## The starting design

The target is an integrase DNA-binding domain-containing protein from Gammaproteobacteria, possibly a single domain of it: MSLTALEVKTISCPADKKQIKKFDGNGLFLLIKSNGSKLWRMRFKLSGTYKELALGQYPTIPLVEARKLAEEARVSLIQGINPIEDRTDSLLIKLL

The starting binder is a nanobody, numbered sequentially rather than by an antibody scheme: EVQLVESGGGLVQAGGSLRLSCVASGIDIGLKSFAWYRQPPGNERDWVATIVLRATLYADSVKGRFTVSRDNAKNTLYLQMNSLEPEDTATYYCWDDDNEIWGQGTLVTVSS

Structure prediction before any mutation:
Amino acid sequence: MSLTALEVKTISCPADKKQIKKFDGNGLFLLIKSNGSKLWRMRFKLSGTYKELALGQYPTIPLVEARKLAEEARVSLIQGINPIEDRTDSLLIKLL
Amino acid sequence: EVQLVESGGGLVQAGGSLRLSCVASGIDIGLKSFAWYRQPPGNERDWVATIVLRATLYADSVKGRFTVSRDNAKNTLYLQMNSLEPEDTATYYCWDDDNEIWGQGTLVTVSS
Repeated sequence: MSLTALEVKTISCPADKKQIKKFDGNGLFLLIKSNGSKLWRMRFKLSGTYKELALGQYPTIPLVEARKLAEEARVSLIQGINPIEDRTDSLLIKLL
Repeated sequence: EVQLVESGGGLVQAGGSLRLSCVASGIDIGLKSFAWYRQPPGNERDWVATIVLRATLYADSVKGRFTVSRDNAKNTLYLQMNSLEPEDTATYYCWDDDNEIWGQGTLVTVSS
């Protein structure tokens, strides 16, 4: 299911769509817009709702670096999204 | 009406340091991704650094010298630039990936 560097380089948005998403795994995906833009995003769940986090643009950030950034952002979400002083907030539980 | 406003640029001698600020308005920077770019005189904009929450990524040319950070309470992004070189001379911009919005830029001039 993971992307390859060749796929990322060559993928384009179909003529009848405004954009498509191609997933690499662990929430990371490439958003390919009809104008040719390729944007790295990470899907995650917060309080029962799916959210997306922008990670940057291809080719400025190639696939290998996008994976590293996504991994670090995921760790930061687990550690930093719930900055409670006592551990009663359910947000961290839902991320896990 | 999202706006990004950079400040902190100026003239500095080689080996010096500067701290750039990017104040965001019209958005909360909390769960958003931001980047710093620079445009050297007569050249295209080059990527410098990206910050997503606490995760950071740097261009090879600035690794170890530049540090990007954020202060969510002040809705502000920072770029700490140390060991500046004349080749770092550029107009520096912050960039909001989600809204695809640039700031107006702040000029950094590094003299030898």

All structures and effects here are a structural model's predictions, plausible but untested by experiment.

The binder's CDR2 lies against a largely hydrophobic patch of strand and helix. Its Val52 meets target Leu53, Leu55 and Leu69, while its own Leu53 meets target Leu53, Ser76 and Leu77. Binder Arg54 makes a backbone hydrogen bond to target Ser76, Ala55 rests on target Glu72, and Leu57 covers target Ile61 and Glu65. Elsewhere on the binder, Ser33 hydrogen-bonds to the backbone of target Ala54, Trp47 touches target Thr60, and Asp98 and Glu100 form salt bridges with target Arg41 and Lys33, respectively.

## Variant 1

Following K32H/L57P, predicted affinity falls sharply relative to the starting design, which remains the parent. Binder Lys32 only grazes target Leu53, whereas Leu57 sits against target Ile61 and Glu65. The variant has no reliable pose. Proline could cost packing and distort the backbone, but this pair alone cannot assign blame.

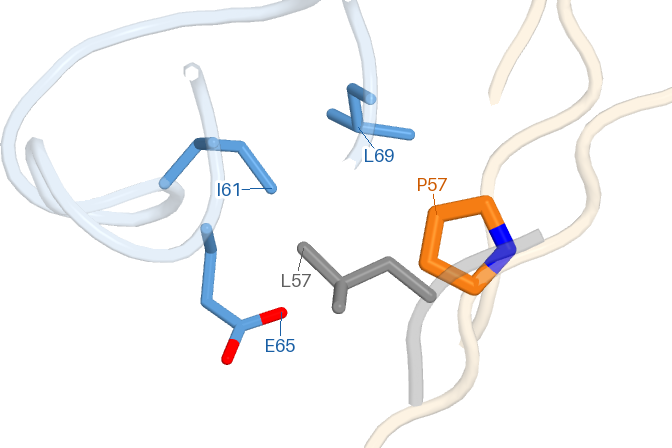
L57P beside target Ile61, Glu65 and Leu69, with the old side chain gray, the new one orange and target residues blue. Only one of the repeated predictions is pictured each time, with dashes for its possible hydrogen bonds; some don't hold up in repeat predictions, and the text doesn't count them.

## Variant 2

With L31Q, the target is expected to be bound less well than by the parent. Binder Leu31 brushes target Leu53 and Leu77, and the glutamine variant cannot be placed with confidence. A polar amide probably suits this greasy neighborhood poorly, and leucine stays.

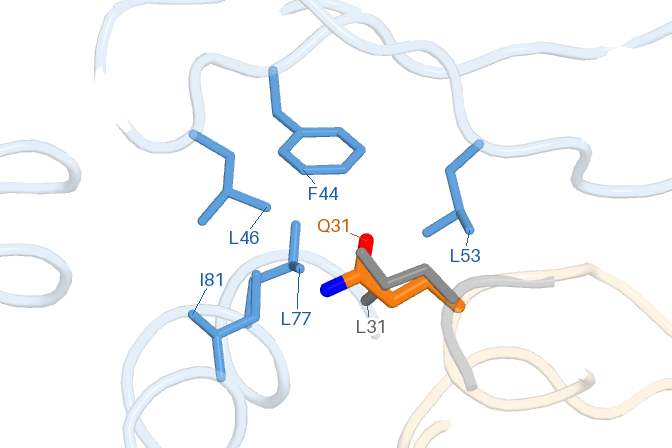
L31Q laid onto the parent's pose, near target Phe44, Leu46, Leu53, Leu77 and Ile81.

## Variant 3

The complex bearing G30R/E100H is predicted to be tighter than the parent's. Binder position 30 has no stable target contact before or after, and His100 gives up the salt bridge to target Lys33 without replacing it. The contacts do not explain the gain. Both mutations carry forward.

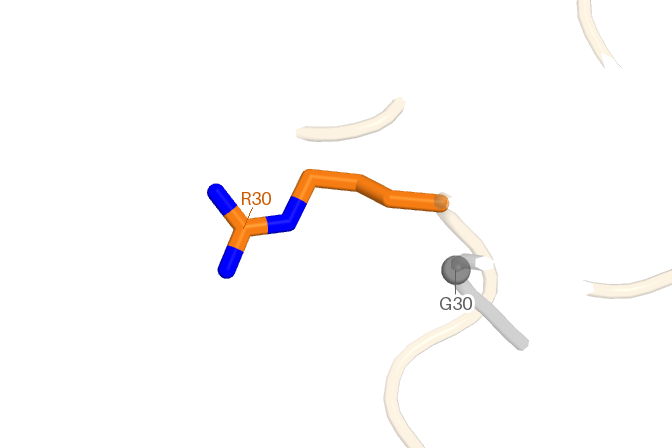
G30R, with no target residue near enough to draw.

## Variant 4

K32H leaves the nanobody a stronger predicted binder and joins the parent. His32 loses lysine's glancing contact with target Leu53, and binder Asp97 stops resting on target Ala54, so the contacts offer no clear cause. Since histidine helps alone, L57P is the likelier culprit in variant 1, although the backgrounds differ.

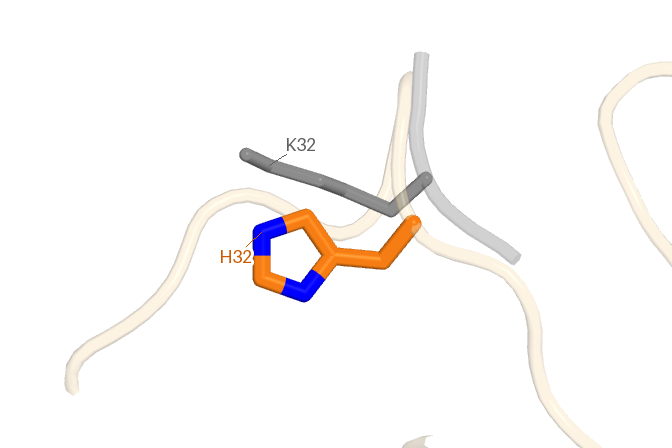
K32H, with no target residue within drawing range.

## Variant 5

Judged against the parent, the S33P/L57F/D98E variant's modelled hold is looser. Binder Pro33 lies along target Ala54, Leu55 and Gly56 but lacks serine's hydrogen bond. Phe57 adds contact with target Leu69, and Glu98 forms a salt bridge with target Arg41. The pose moves, gaining polar contacts while binder Val52, Leu53 and Ala55 each lose packing. That trade appears unfavorable, and the parent stands.

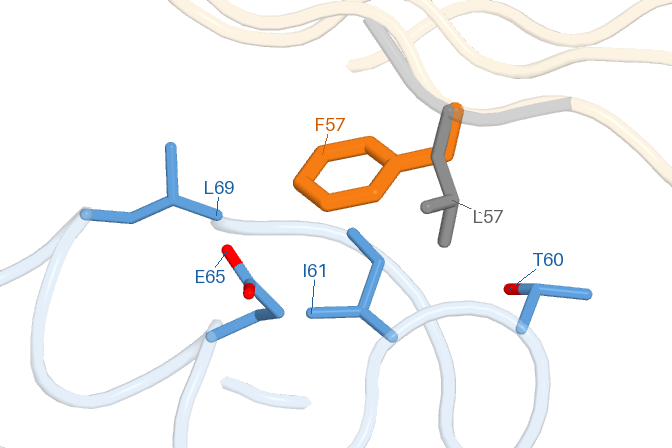
L57F near target Thr60, Ile61, Glu65 and Leu69, with the parent laid onto the new pose.

## Variant 6

Following D97L, computed affinity rises above the parent's. Binder Asp97 hydrogen-bonds to the backbone of target Gly56; leucine instead lies against target Ala54 and Leu55. The binder resettles, bringing its Val52 against target Ala73. Added nonpolar contact plausibly outweighs the lost bond, and Leu97 is adopted.

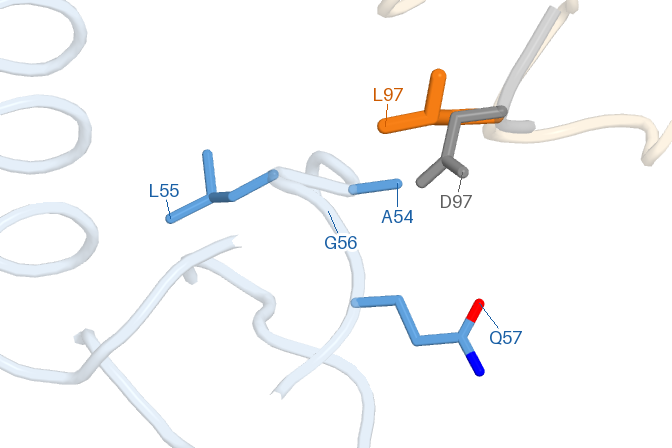
D97L alongside target Ala54, Leu55, Gly56 and Gln57.

## Variant 7

After R30G/L97E/H100E, the target is predicted to be bound better than by the parent. Reverting binder position 30 removes a contact with target Ile93, and the restored Glu100 only skims target Lys33 and Leu39. Glu97 exchanges leucine's packing for light contact with target Ala54, Gly56 and Gln57. The pose changes, and binder Ser33 loses its packing against target Ala54. These sparser contacts do not account for the improvement. All three mutations enter the parent.

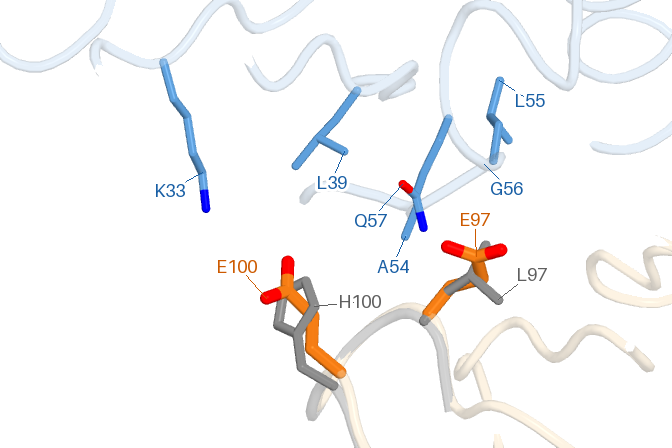
L97E and H100E with target Lys33, Leu39 and Ala54 through Gln57.

## Variant 8

W95S makes for a much weaker binder in the model and is dropped. Binder Trp95 only grazes target Gln57, and serine has no lasting contact. The pose shifts, with binder Arg54 regaining its backbone hydrogen bond to target Ser76. So large a loss suggests that tryptophan's bulk supports the binder's own shape.

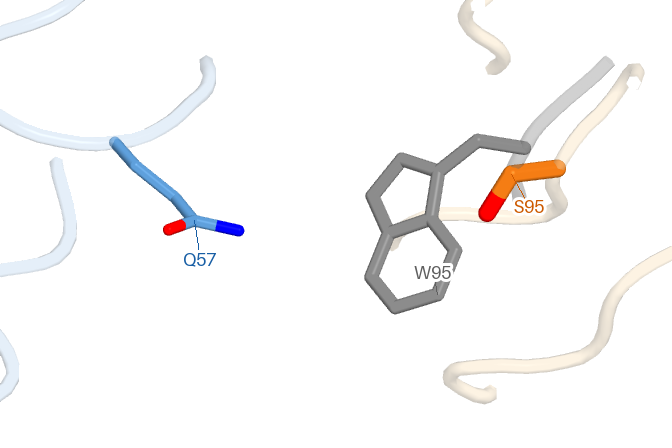
W95S next to target Gln57.

## Variant 9

The complex with L53F/L57F/D98L is predicted to be far looser than with the parent, which is retained. Binder Leu53 and Leu57 both fit against hydrophobic target side chains, while Asp98 just reaches target Ala54. No dependable pose emerges for the variant. The aromatic rings may crowd the interface, though their effect cannot be separated from the lost charge.

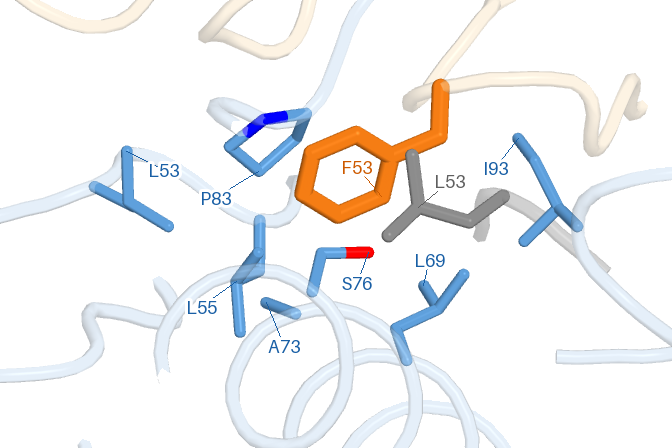
L53F among target Leu53, Leu55, Leu69, Ala73 and Ser76.

## Variant 10

Compared with the parent, S33V/R54G/E97W has a far looser expected hold and is set aside. Valine removes the hydroxyl with which binder Ser33 bonds to target Ala54. Binder Arg54 and Glu97 make only light contacts, but glycine could slacken CDR2 and tryptophan adds considerable bulk. With no trustworthy pose, any of these could be responsible.

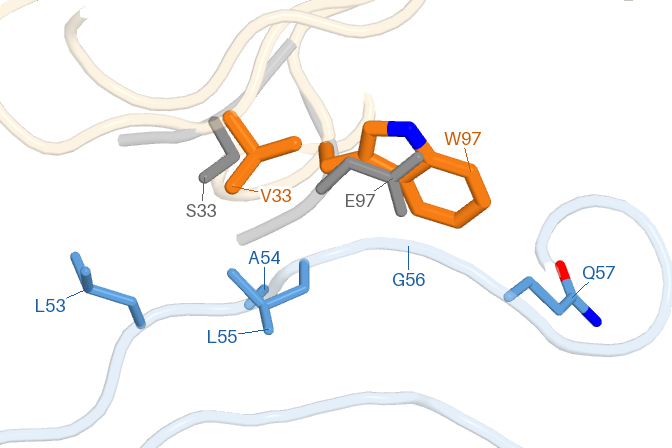
E97W and S33V along target Leu53 through Gln57.

## Variant 11

With V52I, predicted affinity drops steeply from the parent's. Binder Val52 nestles among target Leu53, Leu55 and Leu69, whereas the isoleucine variant finds no convincing placement. Both side chains are hydrophobic and beta-branched, so the pocket probably lacks room for one more carbon. Valine stays.

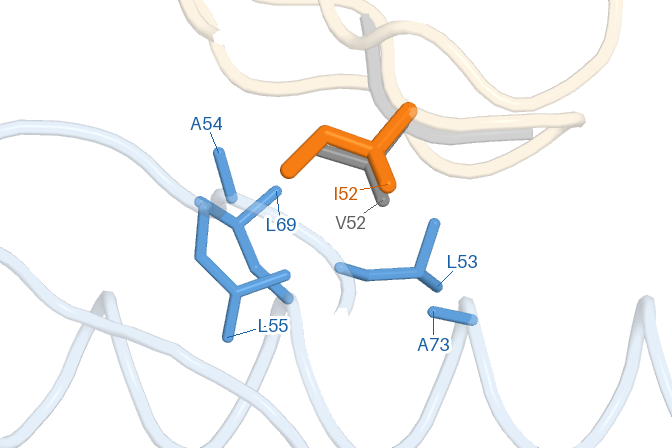
V52I facing target Leu53, Ala54, Leu55, Leu69 and Ala73.

## Variant 12

Following L53M/T56G/D98E, the target is expected to be bound much less well, so the parent is unchanged. Binder Met53 keeps target Leu53 but trades target Ser76 and Leu77 for Ala73 and Pro83. Gly56 loses threonine's faint contacts, and Glu98 pairs with target Arg41. In the altered pose, binder Leu31 bonds backbone to backbone with target Ala54, while binder Ser33 loses its bond there. The salt bridge apparently cannot compensate for this rearrangement.

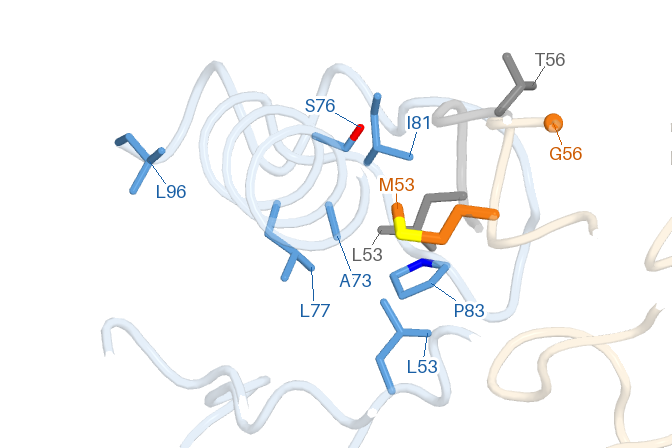
L53M and T56G with target Leu53, Ala73, Ser76, Leu77 and Pro83.

## Variant 13

The modelled complex bearing G30D/R54I is much looser than the parent's, and neither mutation is kept. Binder Asp30 now reaches target Lys94, and Ile54 presses on target Ser76, which arginine only brushes. As the pose moves, binder Asp98 gains a hydrogen bond to the backbone of target Ala54. These added contacts leave the loss unexplained.

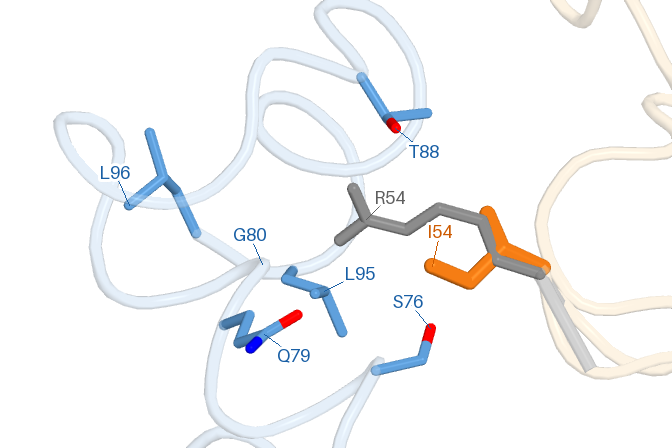
R54I near target Ser76, Gln79, Gly80 and Thr88.

## Variant 14

S33K/E97D/E100F leaves a far weaker predicted binder than the parent and is discarded. The variant has no well-defined pose. Binder Glu97 and Glu100 touch the target only lightly, while Ser33 bonds to the backbone of target Ala54. A long, charged lysine may not fit there, although it is not tested alone.

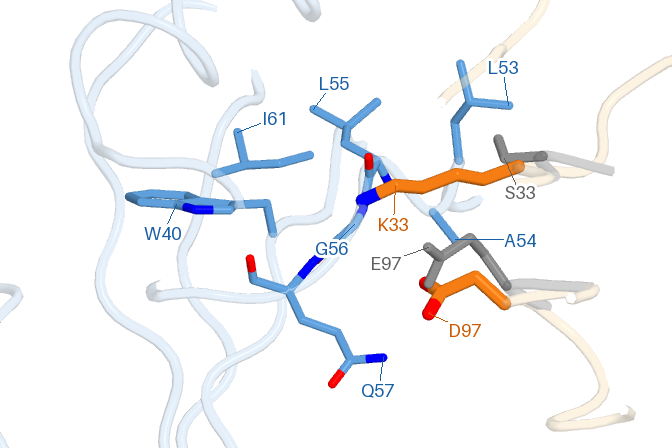
S33K and E97D laid onto the parent's pose, near target Trp40, Leu53 through Gln57, and Ile61.

## Variant 15

Judged against the parent, the A55K variant's computed hold is far looser. Binder Ala55 sits against helical target residues Glu72 and Ala73, and with lysine the pose becomes uncertain. The nearby glutamate might attract a positive charge, but the space seems to suit only a small side chain. Alanine stays.

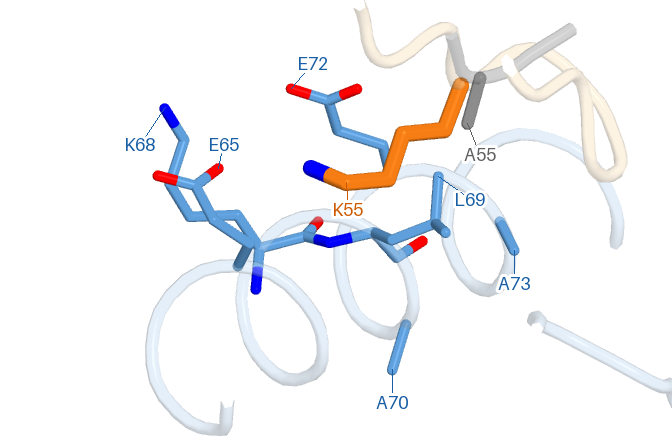
A55K laid onto the parent's pose, beside target Glu65, Lys68, Leu69, Glu72 and Ala73.

## Variant 16

Following S33M, predicted affinity falls far below the parent's. Binder Met33 spreads over target Ala54, Leu55 and Gly56 but gives up serine's hydrogen bond. The binder repositions, with Leu31 meeting target Leu53 and Glu97 bonding to target Gln57. This single mutation suggests that serine's small size, its hydroxyl or both matter more than extra packing. Serine is kept.

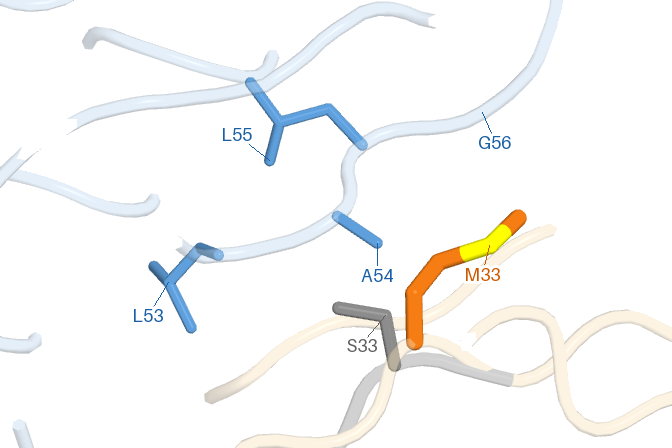
S33M against target Leu53, Ala54, Leu55 and Gly56.

## The final design

The best design is variant 7, which differs from the start by K32H/D97E and is predicted, with a confidently modelled interface, to bind far better: EVQLVESGGGLVQAGGSLRLSCVASGIDIGLHSFAWYRQPPGNERDWVATIVLRATLYADSVKGRFTVSRDNAKNTLYLQMNSLEPEDTATYYCWDEDNEIWGQGTLVTVSS

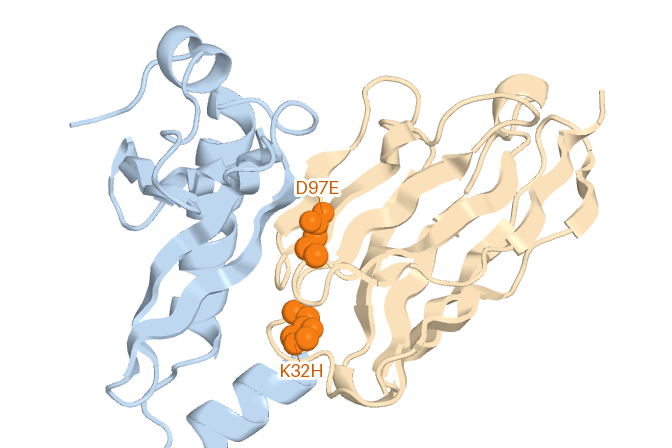
The final complex, with the target pale blue, the binder pale orange and the K32H/D97E side chains as orange spheres.

## What this target wants

The predictions favor a closely fitted, aliphatic CDR2. Binder Val52 sits among target Leu53, Leu55 and Leu69, and binder Ala55 against target Glu72 and Ala73; enlarging either is costly in the variants tried. Binder Leu53 covers target Leu53, Ser76 and Leu77, and binder Leu57 covers target Ile61 and Glu65, though the case for these leucines rests on combined mutations. Binder Ser33 supplies a small hydrogen-bonding side chain for the backbone of target Ala54. Framework Trp47 and Asn72 add contacts with target Thr60 and Lys94, respectively.

Around this core, the model favors a binder with hydrophobic Leu31, bulky Trp95 and histidine at 32, despite their limited contact. Binder positions 30, 97 and 100 appear more permissive. The predictions argue against crowding the core or trading its fit for salt bridges, none of which features in the final interface.